# Mutating a minibinder against a DUF2867 protein

The target is a DUF2867 domain-containing protein from Mycobacteriales.

Target sequence: MERLSYIDEHARSIAANRDRVWQALLNVVCKDPADPATVPAGFVLDAAEAPSRLALSGQHWFSRYALIFELDEQDANRTRVRARSLANFPGLHGKIYRALVIGSGGHRLVVRRLLRRIEAAA

Starting binder sequence: MRERWAPNVDLGDPDLESAILVYEFPPDRSEAEIKREAREAAEARAEEARRKGFNVVVERVSVRRQGDEWRAYAWVERLPPAQ

All structures and outcomes here are computed predictions, not measurements.

## Asn8Phe, Asp13Tyr, Tyr73Phe

The first mutant changes binder asparagine 8 to phenylalanine, aspartate 13 to tyrosine and tyrosine 73 to phenylalanine. Asn8, in the first helix, grazes target Glu49 and Arg53; loop residue Asp13 has no lasting contact; Tyr73, in the third strand, rests on target Leu45.

The combination is predicted to be neutral for binding and is not kept. Phe8 meets target Arg53 and Ala55, and Phe73 adds target Ala37, without evident net benefit.

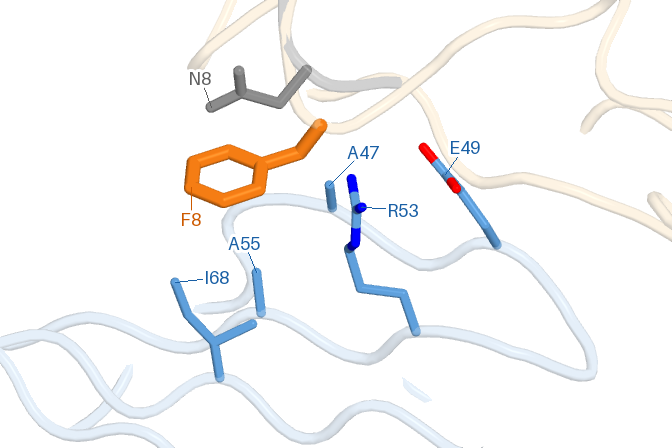
Asparagine 8 (gray) to phenylalanine (orange), with target Glu49, Arg53, Ala55 and their neighbours in blue. Throughout, dashed lines are the polar contacts of just the one model drawn; only those that persist from model to model count as bonds in the text.

## Glu24Leu

Mutating glutamate 24 to leucine alters a first-strand position with no stable target contact.

The mutant is expected to bind more avidly than the starting binder and becomes the best design so far. Leu24 also lacks a partner, so contacts do not explain the gain; removing a charge or stabilizing the strand may contribute.

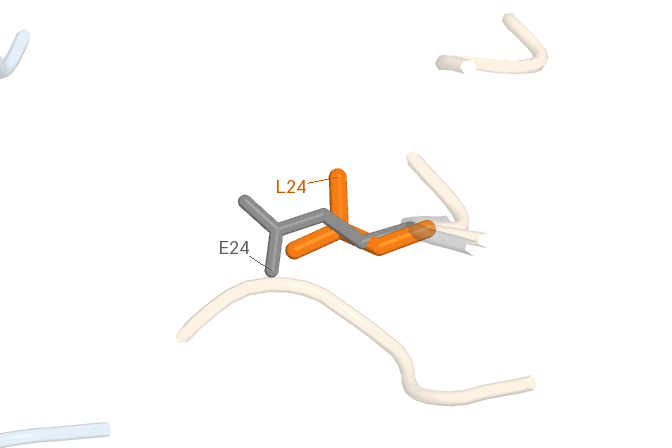
Glutamate 24 to leucine, with no target residue close enough to draw.

## Ala6Gly, Glu17Gln, Arg71Lys

This mutant changes alanine 6 to glycine, glutamate 17 to glutamine and arginine 71 to lysine. Helical Ala6 has no steady partner. First-strand Glu17 pairs its backbone with target Ala50 and touches target Pro51, near the target's like-charged Asp19. Third-strand Arg71 lies against target Val44.

Predicted binding worsens, and the mutations are dropped. Gln17 hydrogen-bonds to Asp19, but Lys71 only brushes Val44, and glycine may loosen the helix.

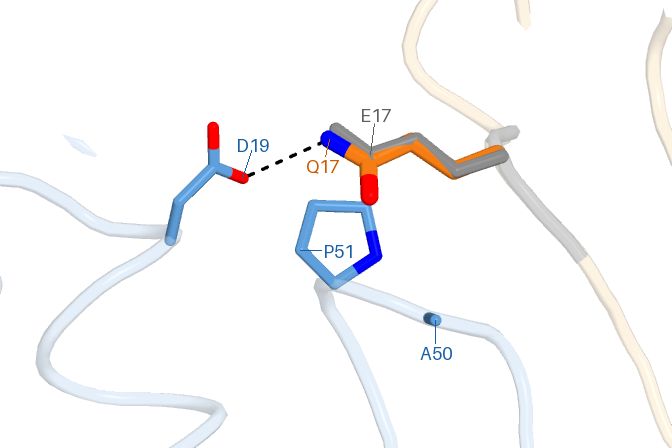
Glutamate 17 to glutamine, with target Asp19, Ala50 and Pro51.

## Asn8Asp

Next comes asparagine 8 to aspartate. In the best design so far, Asn8 holds no persistent contact.

With aspartate in place, the modelled binder plausibly binds about the same, so asparagine stays. Asp8 skims target Arg53, perhaps too lightly for their opposite charges to matter here.

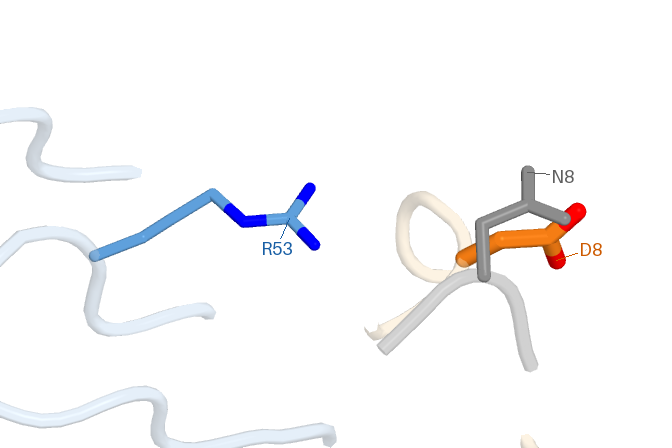
Asparagine 8 to aspartate, with target Arg53.

## Ala19Leu, Ile20Met, Tyr73Trp

The mutations are alanine 19 to leucine, isoleucine 20 to methionine and tyrosine 73 to tryptophan. In the first strand, Ala19 grazes target Ala48 and Glu49, while Ile20 contacts target Pro36, Leu45 and Ala48, pairing backbones with the last. Tyr73 covers target Ala37 and Leu45.

The set is predicted to hurt binding severely and is discarded. No reliable bound arrangement emerges; the new side chains may crowd a closely fitted surface.

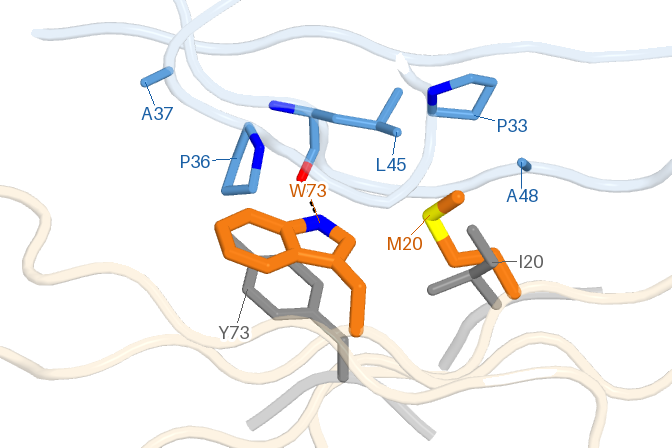
Isoleucine 20 to methionine and tyrosine 73 to tryptophan, with target Pro33, Pro36, Ala37, Leu45 and Ala48.

## Arg4Leu, Ala19Val, Tyr73Phe

Here arginine 4 to leucine accompanies alanine 19 to valine and tyrosine 73 to phenylalanine. Helical Arg4 touches target Met1, forms a salt bridge with target Asp46 and hydrogen-bonds to target Ser57; Ala19 and Tyr73 sit as before.

This mutant is expected to bind far less avidly than the best design so far and is dropped. Its placement is uncertain, leaving lost polar bonds or crowding at position 19 as conjectures.

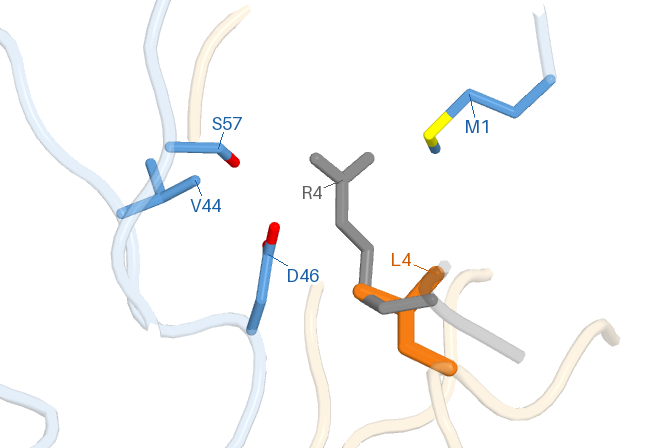
Arginine 4 to leucine, with target Met1, Val44, Asp46 and Ser57.

## Ala6Lys, Ser18Gln, Arg71Leu

This mutant takes alanine 6 to lysine, serine 18 to glutamine and arginine 71 to leucine. Ala6 has no regular partner, first-strand Ser18 pairs backbones with target Ala50, and Arg71 leans on target Val44.

The mutations make computed binding much worse and are not retained. The binder cannot be placed with confidence; disturbed strand pairing or loss of arginine's reach could be responsible.

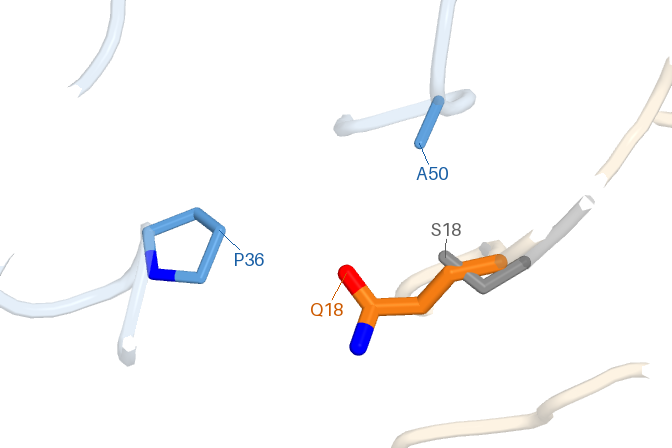
Serine 18 to glutamine, with target Pro36 and Ala50.

## Arg4Phe, Leu16Asn, Arg71Met

Arginine 4 to phenylalanine joins leucine 16 to asparagine and arginine 71 to methionine. The arginines engage the target around Asp46 and Val44, and loop residue Leu16 rests against target Glu49.

So altered, the binder is predicted to bind far worse and is set aside. No dependable complex is found. Removing two positive charges beside an acidic stretch of the target may be costly.

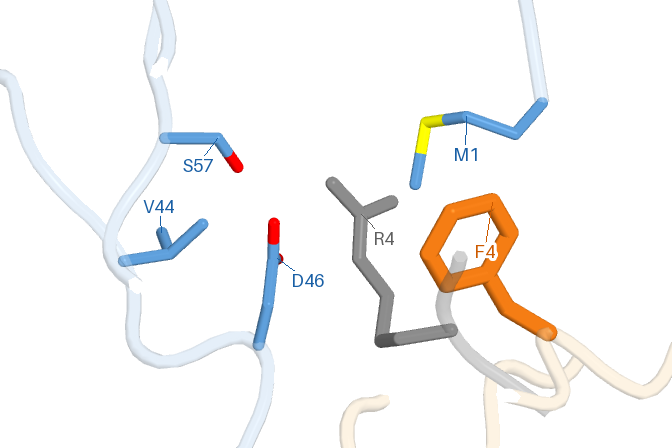
Arginine 4 to phenylalanine, overlaid on the earlier design's pose, with target Met1, Val44, Asp46 and Ser57.

## Trp5Phe, Pro7Arg, Ile20Val

The mutations are tryptophan 5 to phenylalanine, proline 7 to arginine and isoleucine 20 to valine. In the first helix, Trp5 touches and hydrogen-bonds to target Asp46, while Pro7 lacks a steady contact. Ile20 sits against target Pro36, Leu45 and Ala48.

The change is predicted to help binding, giving a new best design so far. Phe5 still touches Asp46, without the hydrogen bond; Val20 keeps Leu45 and the Ala48 pairing. Binder Arg4 loses its hold on target Asp46 and Ser57. A more regular helix or better-seated strand may outweigh these losses, but no single mutation can be credited.

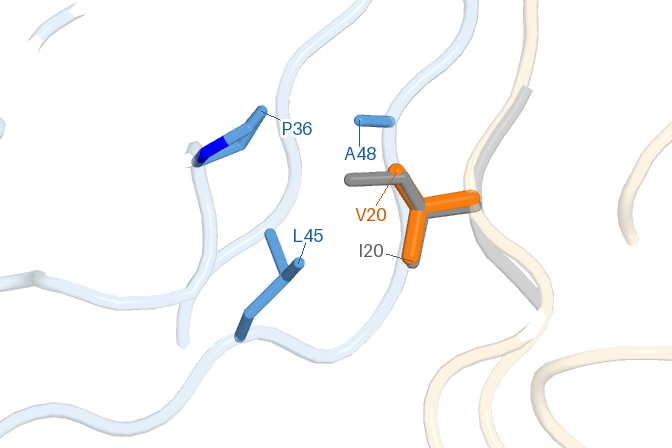
Isoleucine 20 to valine, with target Pro36, Leu45 and Ala48.

## Asn8Asp beside Arg7

Asparagine 8 to aspartate returns in the new background, where Asn8 lightly touches target Glu49.

The mutant is expected to bind more avidly than the best design so far and replaces it. Asp8 only grazes target Glu49 and Arg53, but binder Glu17 gains packing with target Ala50, and binder Trp75 with target Pro36. Since this mutation is neutral in the earlier background, its benefit seems indirect and dependent on context.

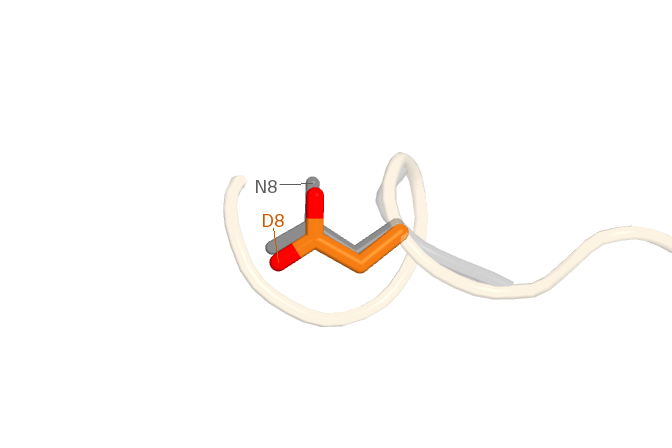
Asparagine 8 to aspartate, with no target residue near enough to show.

## Glu17Asp, Val22Ala, Gln66His

This mutant changes glutamate 17 to aspartate, valine 22 to alanine and glutamine 66 to histidine. Glu17 contacts target Ala50 and Pro51, first-strand Val22 meets target Asp46, and second-strand Gln66 meets target Val44.

Predicted binding becomes far worse, and none is kept. His66 preserves its contact, but Asp17 loses Pro51 and Ala22 hardly reaches the target, suggesting that the shortened side chains leave gaps.

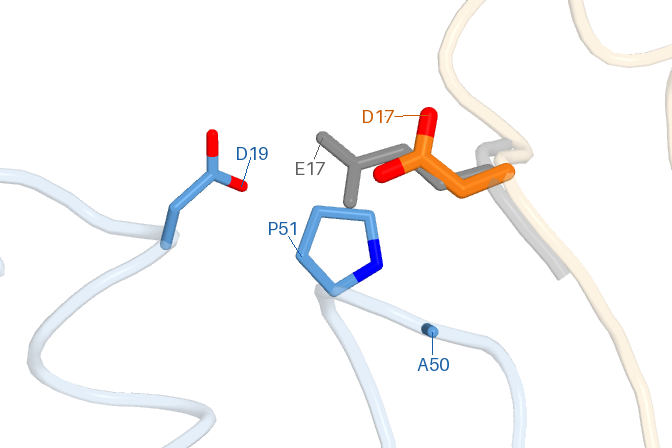
Glutamate 17 to aspartate, with target Asp19, Ala50 and Pro51.

## Ala6Pro

Alanine 6 to proline alters a first-helix residue without lasting target contacts.

With proline in place, the modelled binder binds far worse, so alanine stays. Pro6 does reach target Ala55, but proline lacks a backbone hydrogen-bond donor and probably distorts the helix.

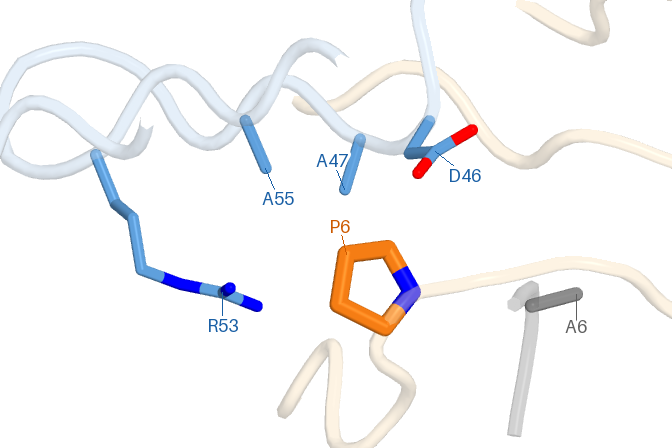
Alanine 6 to proline, the old binder overlaid on the new pose, with target Asp46, Ala47, Arg53 and Ala55.

## Asp15Glu, Glu17Arg, Tyr73Phe

The mutations are aspartate 15 to glutamate, glutamate 17 to arginine and tyrosine 73 to phenylalanine. Loop residue Asp15 forms a salt bridge with target Arg18, Glu17 lies near target Asp19, and Tyr73 covers target Ala37 and Leu45.

The combination is predicted to hurt binding and is dropped. Glu15 and Phe73 preserve their contacts, while Arg17 gains a salt bridge to Asp19 but loses packing against target Ala50. Matching charges evidently does not ensure a net gain.

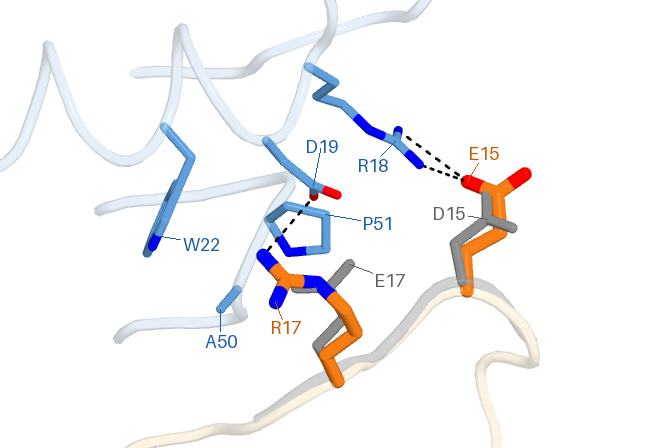
Glutamate 17 to arginine and aspartate 15 to glutamate, with target Arg18, Asp19, Trp22, Ala50 and Pro51.

## Glu59Arg

Glutamate 59 to arginine reverses a second-strand charge that has no steady target partner.

The mutant is expected to bind about as avidly as the best design so far, which stands. Arg59 likewise finds no partner, probably explaining the indifference.

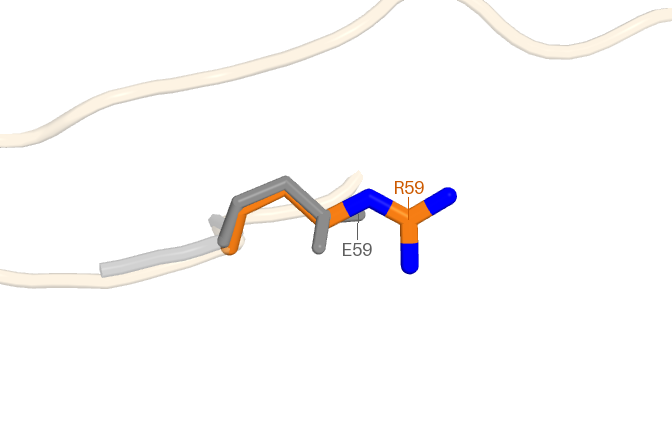
Glutamate 59 to arginine, with no target residue within drawing range.

## Arg4Lys, Ala19Leu, Tyr73Phe

This mutant combines arginine 4 to lysine, alanine 19 to leucine and tyrosine 73 to phenylalanine. Arg4 now merely brushes target Met1, Ala19 grazes target Ala48 and Glu49, and Tyr73 covers target Ala37 and Leu45.

Together they make computed binding much worse and are rejected. Lys4 reaches target Asp46 and Leu19 meets Glu49, but binder Phe73 and Arg64 lose their packing against Ala37, and binder Arg7 approaches the target's like-charged Arg53. Bulk at position 19 may shift the binder, consistent with both earlier enlargements there.

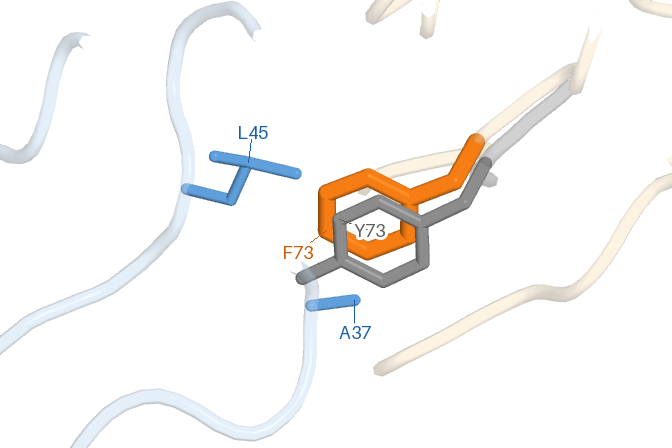
Tyrosine 73 to phenylalanine, with target Ala37 and Leu45.

## Trp70Tyr

Tryptophan 70 to tyrosine changes a third-strand residue with no sustained target contact.

With tyrosine in place, predicted binding is about the same, and tryptophan stays. Tyr70 also lacks a target partner, so either ring seems to serve.

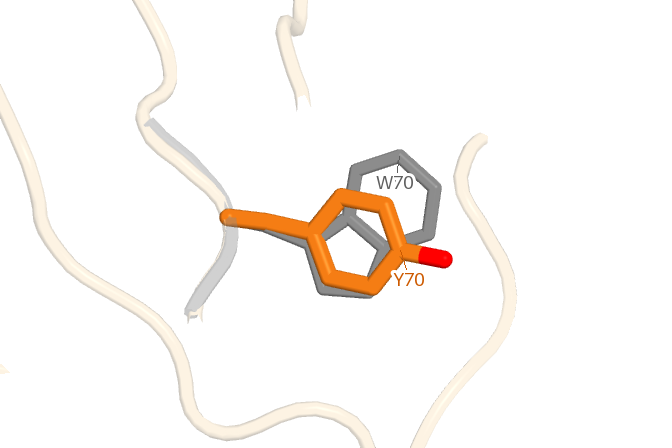
Tryptophan 70 to tyrosine, with no target residue close enough to appear.

## What the target wants

The overall best design carries Phe5, Arg7, Asp8, Val20 and Leu24. It is predicted to bind far better than the start, with a confidently modelled interface.

Final sequence: MRERFARDVDLGDPDLESAVLVYLFPPDRSEAEIKREAREAAEARAEEARRKGFNVVVERVSVRRQGDEWRAYAWVERLPPAQ

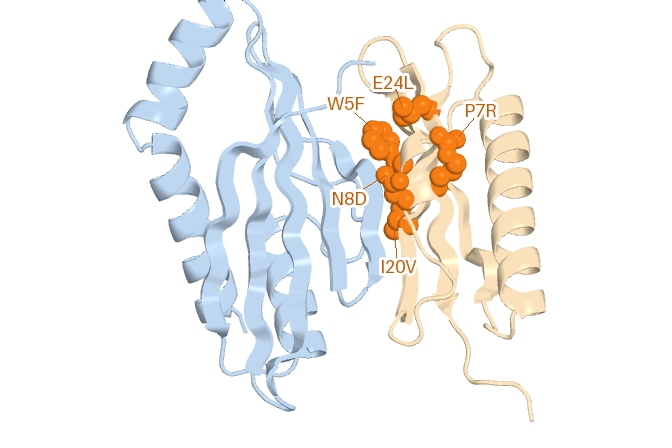
The final complex, with the target pale blue, the binder pale orange and side chains that differ from the start as orange spheres.

The predictions favor a binder strand whose backbone pairs with target Ala48 and Ala50 through positions 17, 18 and 20. Around it, branched Val20 and aromatic Tyr73 and Trp75 cover the target's nonpolar Pro36, Ala37 and Leu45. Hydrophobic binder residues also meet target Asp46 (Phe5, Val22) and Glu49 (Val9, Leu16). Complementary charges frame the interface: binder Asp15, Arg64 and Arg71 pair with target Arg18, Asp35 and Asp46, respectively. Leu24 and, in the final helix context, Asp8 are favored despite little or no direct contact.

The predictions disfavor proline at position 6. They also disfavor mutants that enlarge binder Ala19, shorten Val22, or replace Glu17, Arg4 or Arg71, although these cautions rest on combined mutations only.